# Reading an Antibody Interface on TcpC

The target is TcpC, a conjugative transposon protein from Actinomyces; the sequence used here may be only one domain of it. Proteins of this kind help move mobile DNA between bacteria. The binder is an antibody Fv, made of a heavy-chain domain (HC) and a light-chain domain (LC).

Target sequence: MCGLAAGDQQVPVQAPVGDITTIAPGVGVPVVDGAGPGIRTGISRCFAHSPTGAVVASANWMKWFSSQQRLPEVITTLMAEGEDRDRLARQVDDGWDGSTTSPVGIKGFKVDVRSSDEVVVTLAVRTGRSSDEGLVSWPVLLRWENGDWKVVAPASNAWGQEPVASVAAGGFTEWNI

Starting design: VH: EVQLVESGGGLVQPGGSLRLSCAASGLTLSDYNMRWVRQAPGKGLEWVSLITSGGRTFYADSVKGRFIISRHNSKNILYLQMNSLRAEDTAVYFCARELGFDDYDVWGQGTAVTVSA VL: DIQLTQSPSFLSASVGDRVTITCRASQGSIGFFAWYQQKPGRAPKLLIYATSILESGVPSRFSGSGSGTVFTLTISSLQPEDFATYYCQQGFGKHLTFGQGTKLEIK

The predicted pose of the binder on its target:
């Protein structure tokens, strides 16, 4: 339990205001007062039990995961328990050689609150291309588990990414990190 | 315009050495993960080596201990030192820039290496 | 280890035909899926990244789709310049791999 207060339960309609903390050269994660991460040593974690906390958690996970920084620890720390996570962890244990890559850029988000403990944050991401070229929607299912927001791994690594023409066309709230 | 140009290929005897170069223009090599990928005659593509933007190096099992990837940041050149060459190393060698999640958007034209007695 | 198997390995088709190339992974990957075109004596050219997004300058007759372990490349109306070998690719680190290739030839 990290002890961060739950805070405002409204779905954010604007980008969360915060800072970027560098986790590796050229790789940063968002830090938003009151929403998290409340623990910033090691894998950044501890997010508020709220829709804004889920948004910040999804972005933290995306930066860690997409940059391949410390993948085994990212999976065990930030992802929900289950067979699909364990399969992903085994794939990483078998095949990850410690190599890292540039993280995706985040350009926006959408939130679908399914319950107080289950939120889908769809991130609009780009894969190293400039501007809106190469924009992809990436739905991130989060579950409140063991006192924190955890990303749920999909079956067969089927994340549900889809191409998107622009932040505006996709109905995203703009957030550039 | 972004370009990668390989050089240094040629004919060499088994057990010999060769150093390949990959000169980059329109990009700074140290900003990107870079790979060497090879293609034996009539065969598919096989990754050989990786240098990350942070300078960590990785190798395919078939070349580990024999090949050394490196770069010279101020010259903007990527290198592949190939030692103890074998007939099965005969291939065209490409350098490629990684962009995003393991896609390779810029490739050089390749340089041919033939290992033959 | 992740293995990519393309089908068919060889395809003969006429200008104007619709062709589909399938790439099957032995298991799902955490990375994006990509397609490359290679003409004889040339370097591979990135066609599609992130499963379905066309690289800049790639004609709209190319499309990609798929999820999990099955991915496809479709050319909606084959042109003379499309006769080439096509490779799928996915993975990371040790598991970075290419499919064996699909050679697309003129009938």
């Amino acid at each position: 339990m990290c002890g961060l207060a739950a805070g405002d339960q409204q779905v954010p309609v604007q980008a969360p205001v915060g800072d970027i903390t560098t986790i590796a050269p050229g790789v940063g994660v968002p830090v938003v007062d009151g929403a998290g991460p409340g623990i910033r040593t090691g894998i950044s974690r501890c997010f508020a039990h709220s829709p804004t906390g889920a948004v910040v958690a999804s972005a933290n996970w995306m930066k860690w995961f997409s940059s391949q920084q410390r993948l085994p620890e990212v999976i065990t720390t930030l992802m929900a328990e289950g067979e699909d996570r364990d399969r992903l962890a085994r794939q990483v244990d078998d095949g990850w050689d410690g190599s890292t890559t540039s993280p995706v850029g985040i350009k926006g988000f959408k939130v679908d609150v399914r319950s107080s403990d289950e939120v889908v944050v769809t991130l609009a991401v780009r894969t190293g291309r400039s501007s809106d070229e190469g924009l992809v929607s990436w739905p991130v299912l989060l579950r409140w588990e063991n006192g924190d927001w955890k990303v749920v791994a999909p079956a067969s690594n089927a994340w549900g990414q889809e191409p998107v023409a622009s932040v505006a066309a996709g109905g995203f709230t703009e957030w550039n990190i | 315009e972004v370009q990668l140009v390989e050089s240094g290929g040629g004919l060499v005897q088994p057990g010999g050495s060769l150093r390949l170069s990959c000169a980059a223009s329109g990009l700074t090599l140290s900003d990107y993960n870079m790979r060497w990928v090879r293609q034996a005659p009539g065969k598919g593509l096989e990754w050989v080596s990786l240098i990350t933007s942070g300078g960590r190096t990785f190798y395919a099992d078939s070349v580990k201990g024999r090949f050394i990837i490196s770069r010279h940041n101020s010259k903007n050149i990527l290198y592949l030192q190939m030692n103890s060459l074998r007939a099965e190393d005969t291939a065209v060698y490409f350098c490629a820039r990684e962009l995003g999640f393991d896609d390779y958007d810029v490739w050089g034209q390749g340089t041919a290496v033939t290992v033959s007695a | 280890d992740i293995q990519l198997t393309q089908s068919p390995s060889f395809l003969s088709a006429s200008v104007g035909d619709r062709v589909t190339i399938t790439c099957r992974a032995s298991q799902g990957s955490i990375g994006f899926f990509a397609w490359y075109q290679q003409k004889p004596g040339r370097a591979p050219k990135l066609l599609i990244y992130a499963t379905s997004i066309l690289e800049s300058g790639v004609p709209s007759r190319f499309s990609g789709s798929g999820s999990g372990t099955v991915f496809t490349l479709t050319i909606s109306s084959l042109q003379p310049e499309d006769f080439a070998t096509y490779y799928c690719q996915q993975g990371f680190g040790k598991h970075l791999t290419f499919g064996q290739g699909t050679k697309l030839e003129i009938k």

Residues are numbered sequentially along each chain shown. No binding has been measured here: the structures and the outcomes are all computed.

The site combines three kinds of surface. Helical residues Phe65, Leu71, Leu88 and Val92 offer greasy side chains, with Gln91 and Asp94 beside them. A loop running through Trp96, Asp97 and Ser99 adds acidic and polar character. Around Thr127, Gly128 and Arg129 the surface turns basic, with strand residues Val136 and Trp138 nearby. In the starting model, HC Asp103 and LC Glu55 form salt bridges with target Arg129, while LC Ile30 and Phe92 lie against the greasy helix.

Each variant below changes the best design so far, and is compared with it.

## The Ser99 loop and the Gln91 helix

Q: HC T52I, in CDR-H2, is combined with LC G28V, in CDR-L1. How does the variant fare?

A: It is predicted to bind more tightly, so both mutations are carried forward. HC Thr52 touches target Ser99; Ile52 reaches Asp97 as well. LC Gly28 has only a backbone hydrogen bond to target Gln91, which Val28 keeps while adding contact with Arg87 and Ser156. The larger side chains probably help by covering more surface, but the pair is tested together, so neither can claim the gain.

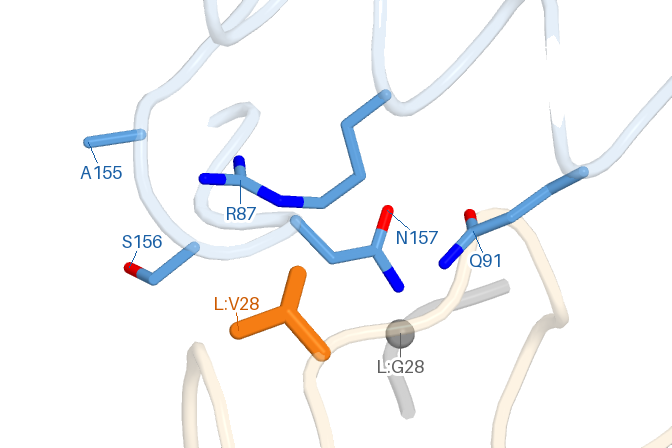
Close-up of LC G28V, with the old side chain gray, the new one orange, and target residues Arg87, Gln91, Ala155, Ser156 and Asn157 blue. The close-ups each come from a single predicted structure, whose polar contacts are dashed; the text follows the consensus of the predictions, so the two can differ.

Q: Two neighbors in CDR-L1 change together: LC S29V and LC I30T. What happens?

A: The variant ranks far worse, and the best design so far stays as it is. Ser29 has a backbone hydrogen bond to target Asn157. Ile30 has one to Gln91, and its side chain sits against Phe65 and Leu88. The variant's binding pose is too uncertain to compare contacts. Swapping greasy Ile30 for smaller, more polar Thr may be part of the cost, though the two effects cannot be separated.

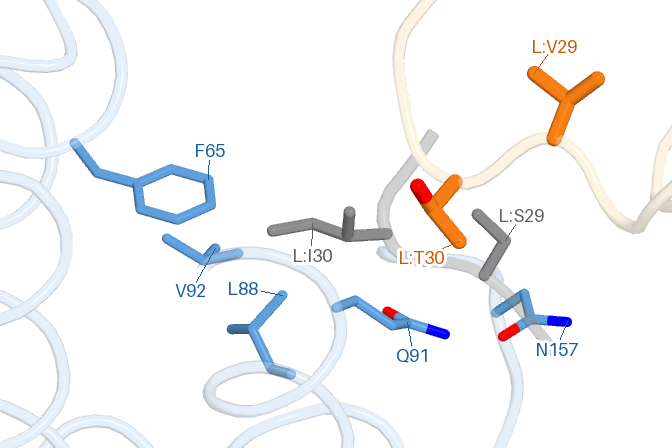
Close-up of LC I30T and S29V, with target residues Phe65, Leu88, Gln91, Val92 and Asn157.

## The Arg129 patch

Q: HC I52L, in CDR-H2, is paired with LC Y49R, at a framework position facing the target. Better or worse?

A: Much worse: this is expected to be a far weaker binder, and neither mutation is kept. HC Ile52 rests on target Asp97 and Ser99. LC Tyr49 hydrogen-bonds to Thr127 and lies against Thr127 and Arg129. The model finds no reliable pose for the replacements. One plausible problem is charge, since Arg49 would put a second positive group near Arg129, but the Leu mutation could also contribute.

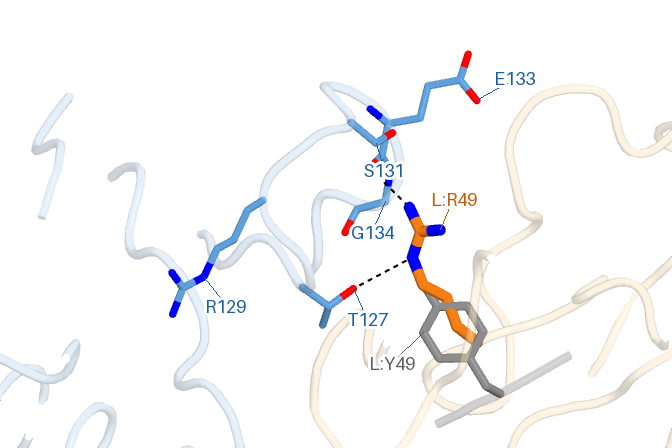
Close-up of LC Y49R, with target residues Thr127, Arg129, Ser131, Glu133 and Gly134.

Q: HC F101M, in CDR-H3, comes with LC Y49W, again at the framework position. How do they do?

A: They are predicted to bind far more weakly, so the best design so far is unchanged. The local contacts do not explain this. HC Phe101 touches target Thr127, whereas Met101 touches Ser66, Val104 and Trp138. LC Trp49 keeps the contacts with Thr127 and Arg129 and adds Gly134 and Val136, but loses Tyr49's hydrogen bond to Thr127. Elsewhere, HC Arg56 loses its hydrogen bond to the backbone of Asp97. More contacts, evidently, need not mean a better rank.

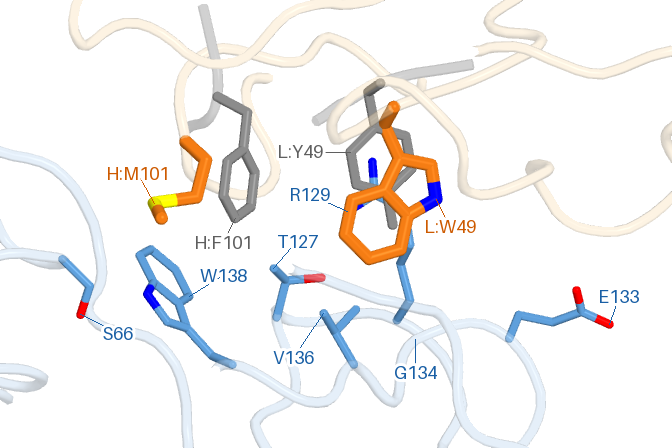
Close-up of LC Y49W and HC F101M, with target residues Ser66, Thr127, Arg129, Glu133, Gly134, Val136 and Trp138.

Q: HC D103E, in CDR-H3, keeps the negative charge but lengthens the side chain. Is that a safe swap?

A: No; it ranks far worse, and Asp103 stays. Asp103 forms a salt bridge with target Arg129, while Glu103 has no stable contact with the target. The extra length probably spoils the fit, even though the charge is right. As the only mutation, it shows that the model is sensitive to Asp at this position.

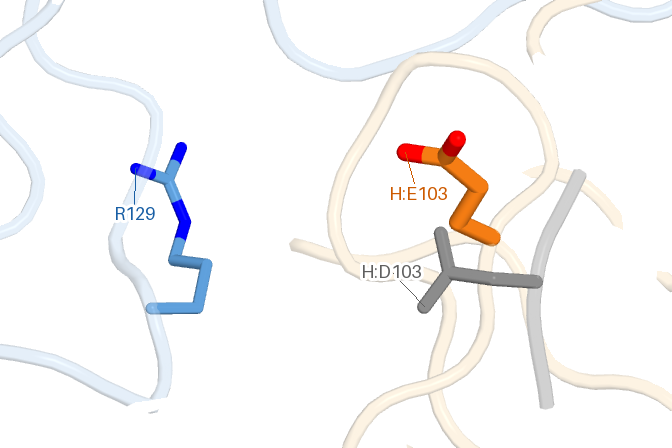
Close-up of HC D103E, with target residue Arg129.

## The light-chain loops and their neighbors

Q: LC S29Y, in CDR-L1, is joined by LC F92N, in CDR-L3. What is the outcome?

A: The variant is expected to be a far weaker binder and is dropped. Phe92 nestles among target Leu71, Val92, Gly95 and Trp96, and Ser29 contributes its backbone hydrogen bond to Asn157. No trustworthy pose emerges for the changed pair. Replacing an aromatic ring with polar Asn in greasy surroundings is a likely cost, but bulky Tyr29 may matter too.

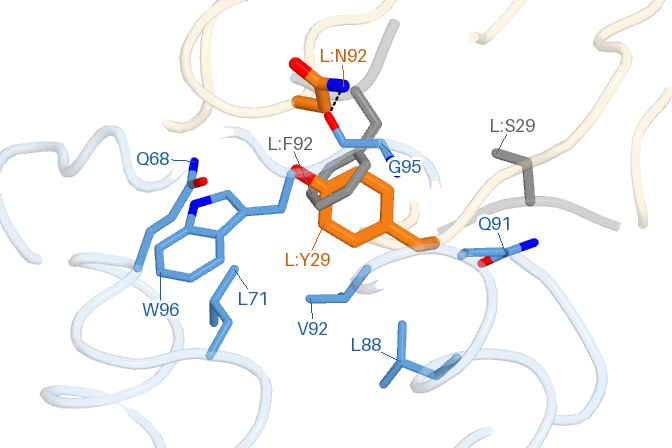
Close-up of LC F92N and S29Y, with target residues Gln68, Leu71, Leu88, Gln91, Val92, Gly95 and Trp96.

Q: LC I53S, in CDR-L2, is tried alone. Does a small polar residue suit this spot?

A: Not in this design: the variant ranks far worse, and Ile53 remains. Ile53 lies against target Val136, a greasy match that Ser cannot reproduce, which may explain the drop. The variant's pose is not settled enough to show what Ser53 does instead.

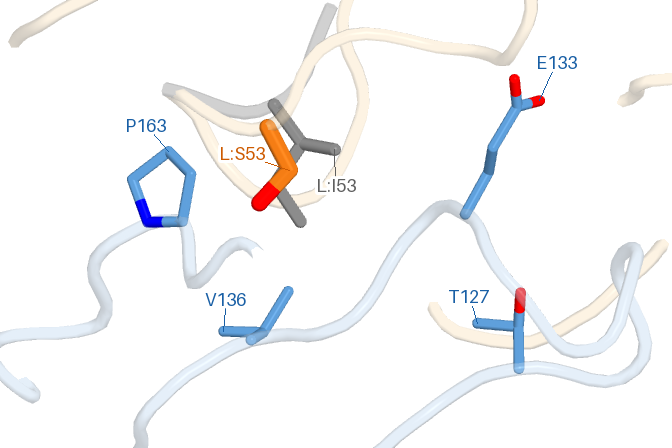
Close-up of LC I53S, with target residues Thr127, Glu133, Val136 and Pro163.

Q: Three mutations arrive together: HC F58P in CDR-H2, LC G31Y in CDR-L1 and LC A50K in CDR-L2. How does the set perform?

A: It is predicted to bind far more weakly, and none of the three is kept. HC Phe58 packs against target Asp97. LC Gly31 and Ala50 make only marginal contact, with Asn157 and Gln161 respectively. With no dependable pose, the blame cannot be divided, although losing the Phe58 ring and adding two large side chains could each disturb the fit.

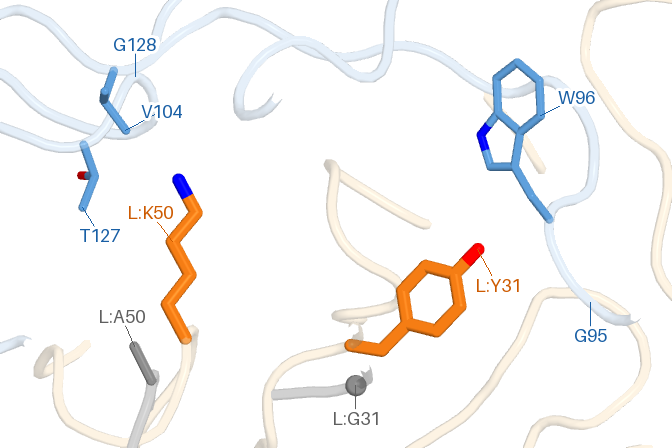
Close-up of LC G31Y and A50K, with target residues Gly95, Trp96, Val104, Thr127 and Gly128.

Q: LC I30V in CDR-L1, L54F in CDR-L2 and G93D in CDR-L3 are combined. Is this any gentler?

A: It ranks far worse as well, so the best design so far stands. Ile30 touches target Phe65 and Leu88, Leu54 has no stable contact, and Gly93 only skims Gly95, Trp96 and Asp97. Again the pose is unclear. Asp93 would bring negative charge close to target Asp97, a possible source of repulsion, but the three mutations are not tested apart.

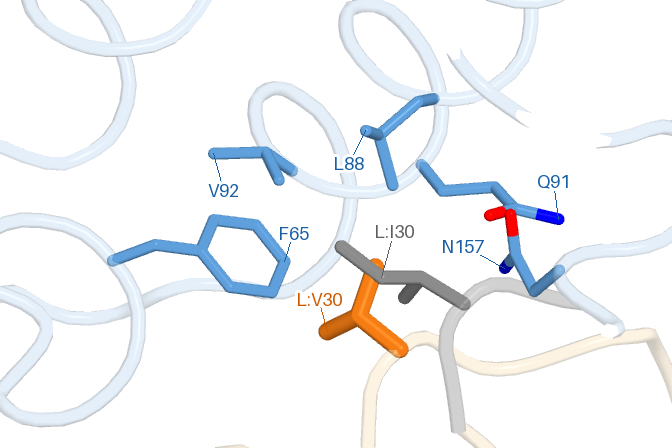
Close-up of LC I30V, with target residues Phe65, Leu88, Gln91, Val92 and Asn157.

Q: LC V28Y, in CDR-L1, is combined with LC S52E, in CDR-L2. What follows?

A: A far weaker binder is expected, and both mutations are discarded. Val28 touches target Arg87 and Ser156 and keeps its backbone hydrogen bond to Gln91; Ser52 sits lightly by Gln161 and Pro163. The new side chains cannot be placed with confidence. Tyr28 may simply be too bulky, but Glu52 is an equally open suspect.

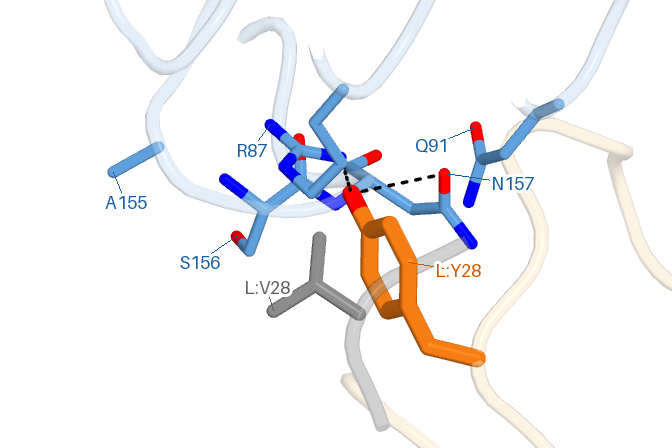
Close-up of LC V28Y, with target residues Arg87, Gln91, Ala155, Ser156 and Asn157.

## Where CDR-H3 meets the light chain

Q: HC F101Y, in CDR-H3, comes with LC V28G, in CDR-L1, and LC H95Y, in CDR-L3. How does the trio rank?

A: It ranks better and becomes the best design so far, with all three mutations carried forward. HC Tyr101 keeps the contact with target Thr127 and adds a hydrogen bond to its backbone. LC Gly28 gives up Arg87 and Ser156 but retains the backbone hydrogen bond to Gln91. LC Tyr95 keeps the hydrogen bond to Asp94 and packs against Asp94 and Gly95. The two tyrosines, both aromatic and polar, plausibly help, but the shares are unknown.

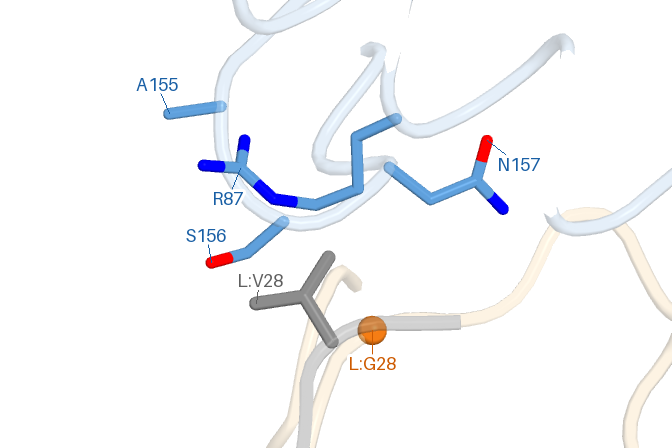
Close-up of LC V28G, with target residues Arg87, Ala155, Ser156 and Asn157.

## The Asp97 and Thr127 contacts

Q: HC I52T restores the starting residue in CDR-H2. Does it matter now?

A: Hardly: the variant is predicted to bind about as well, and Ile52 is kept. Both side chains touch target Asp97. That shared contact probably accounts for the near tie, even though HC Leu99 loses a backbone hydrogen bond to Arg129.

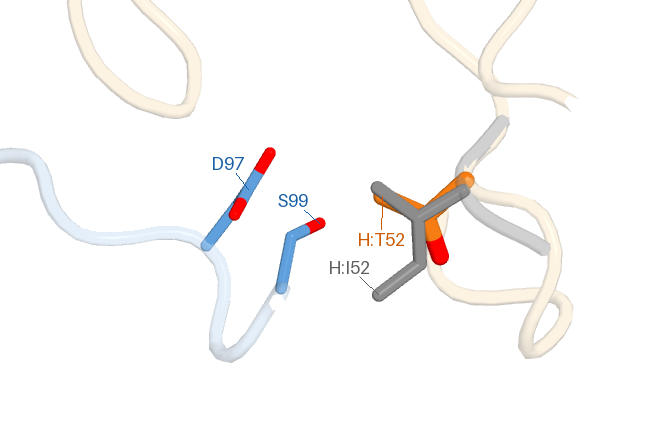
Close-up of HC I52T, with target residues Asp97 and Ser99.

Q: LC I53S, in CDR-L2, is tried again, alone, in the updated design. Same verdict?

A: This time it is expected to be a stronger binder, and Ser53 is carried forward. Ile53 now lies against target Thr127, Gly128 and Gly134 rather than Val136. Ser53 hydrogen-bonds to Thr127 and to the backbone of Gly128. A small polar side chain probably suits these polar partners, so the surrounding design appears to decide the mutation's value.

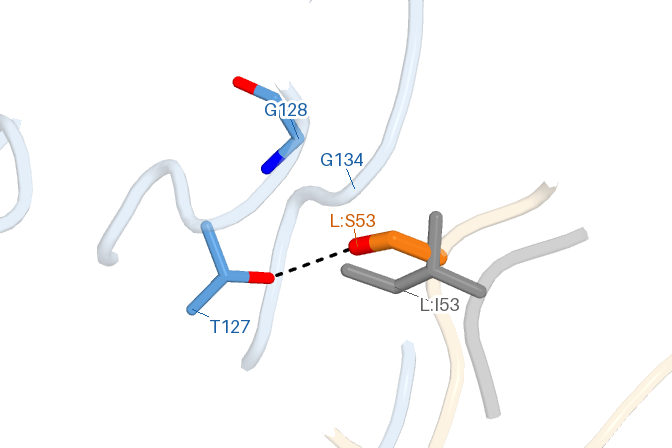
Close-up of LC I53S, with target residues Thr127, Gly128 and Gly134.

Q: HC I52V trims the CDR-H2 side chain slightly. What changes?

A: Very little; it ranks level with the best design so far, which stays in place. Val52 still touches target Asp97, so the small loss of size seems tolerable. LC Ser53 loses its hydrogen bond to the backbone of Gly128, without a clear penalty.

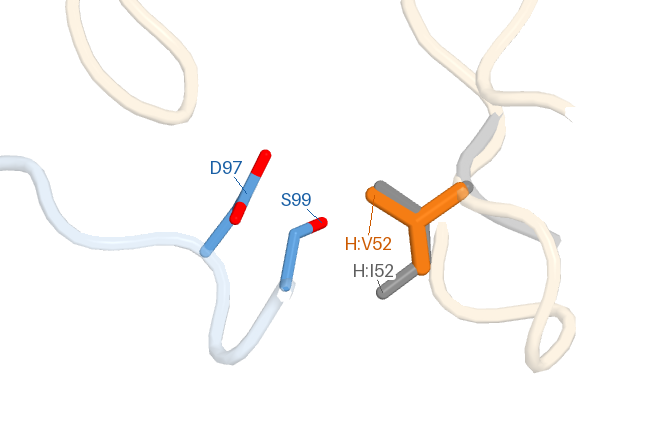
Close-up of HC I52V, with target residues Asp97 and Ser99.

## The rim from Asp94 to Asp97

Q: HC F58L, in CDR-H2, is grouped with LC F92I and LC Y95F, both in CDR-L3. Can these close relatives stand in?

A: They are predicted to bind far more weakly, and none is adopted. HC Leu58 still touches target Asp97. LC Ile92 keeps Trp96 but loses Leu71, Val92 and Gly95, while Phe95 keeps its packing but loses the hydrogen bond to Asp94. The smaller, non-aromatic Ile92 is a likely contributor, though not a proven one.

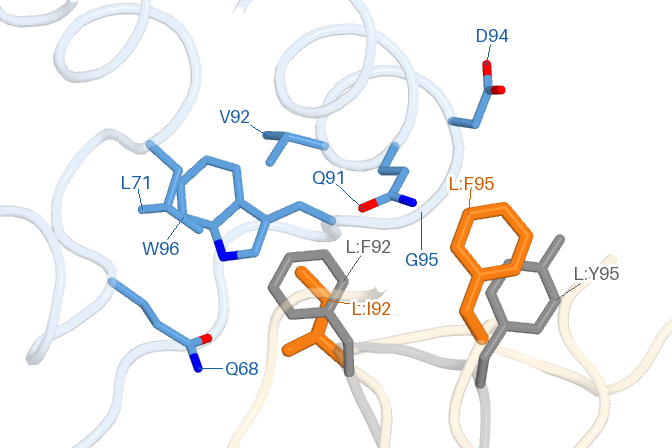
Close-up of LC F92I and Y95F, with target residues Gln68, Leu71, Gln91, Val92, Asp94, Gly95 and Trp96.

Q: LC K94Y, in CDR-L3, swaps a positive charge for an aromatic ring. Gain or loss?

A: Neither: its predicted binding is about the same, and Lys94 stays. Tyr94 keeps the backbone hydrogen bond with target Gly95 and adds contact with Asp97 and a hydrogen bond to the backbone of Asp94. Meanwhile, neighboring Tyr95 loses its hydrogen bond to Asp94. The gains and the loss may roughly cancel.

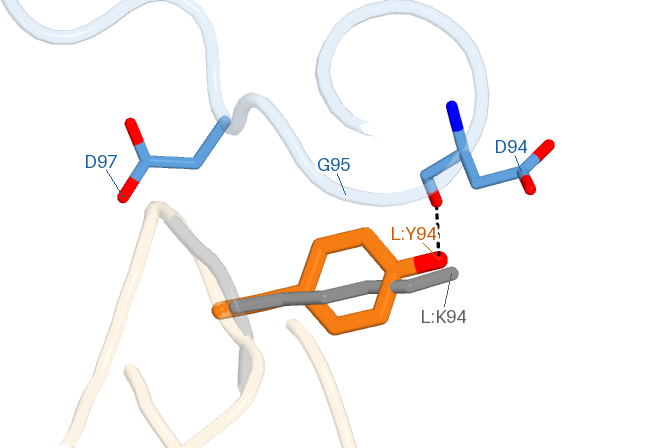
Close-up of LC K94Y, with target residues Asp94, Gly95 and Asp97.

## The whole interface

The overall best is the design that gains LC Ser53 in the updated background. It differs from the start by HC T52I and F101Y and LC I53S and H95Y, and is predicted to bind far more tightly than the start.

Final design: VH: EVQLVESGGGLVQPGGSLRLSCAASGLTLSDYNMRWVRQAPGKGLEWVSLIISGGRTFYADSVKGRFIISRHNSKNILYLQMNSLRAEDTAVYFCARELGYDDYDVWGQGTAVTVSA VL: DIQLTQSPSFLSASVGDRVTITCRASQGSIGFFAWYQQKPGRAPKLLIYATSSLESGVPSRFSGSGSGTVFTLTISSLQPEDFATYYCQQGFGKYLTFGQGTKLEIK

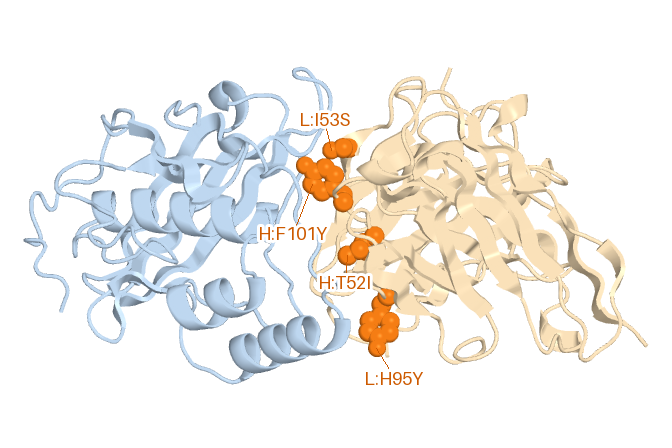
The whole final complex, with the target pale blue, the binder pale orange, and the side chains that differ from the start shown as orange spheres.

## What this target wants from a binder

The predictions favor a negative charge of the right length at Arg129. HC Asp103 supplies it, and Glu fails there on its own. LC Glu55 also pairs with Arg129, but is never varied.

Against the greasy helix, they favor LC Phe92 and Ile30. Asn or Ile at 92, and Thr or Val at 30, appear only in much weaker-ranked combinations, so these preferences are likely rather than isolated. LC Tyr49 carries similar doubt: Arg and Trp both fare badly there, each with a partner mutation.

Near Thr127 and Gly128, a small polar LC Ser53 is favored, but only in the later background; HC Tyr101 adds a polar, aromatic contact. At Asp94, LC Tyr95 fits well, though its hydrogen bond seems dispensable when Tyr94 is present.

HC 52 is forgiving: Ile, Val and Thr rank alike in the later designs, while Leu is tested only beside Y49R. LC 28 works as Gly or Val, and its backbone bond to Gln91 persists in both.

The predictions advise against lengthening Asp103, and urge caution about adding positive charge near Arg129, negative charge near Asp97, or bulk in the tight light-chain loops. They also favor retesting a mutation once its surroundings change.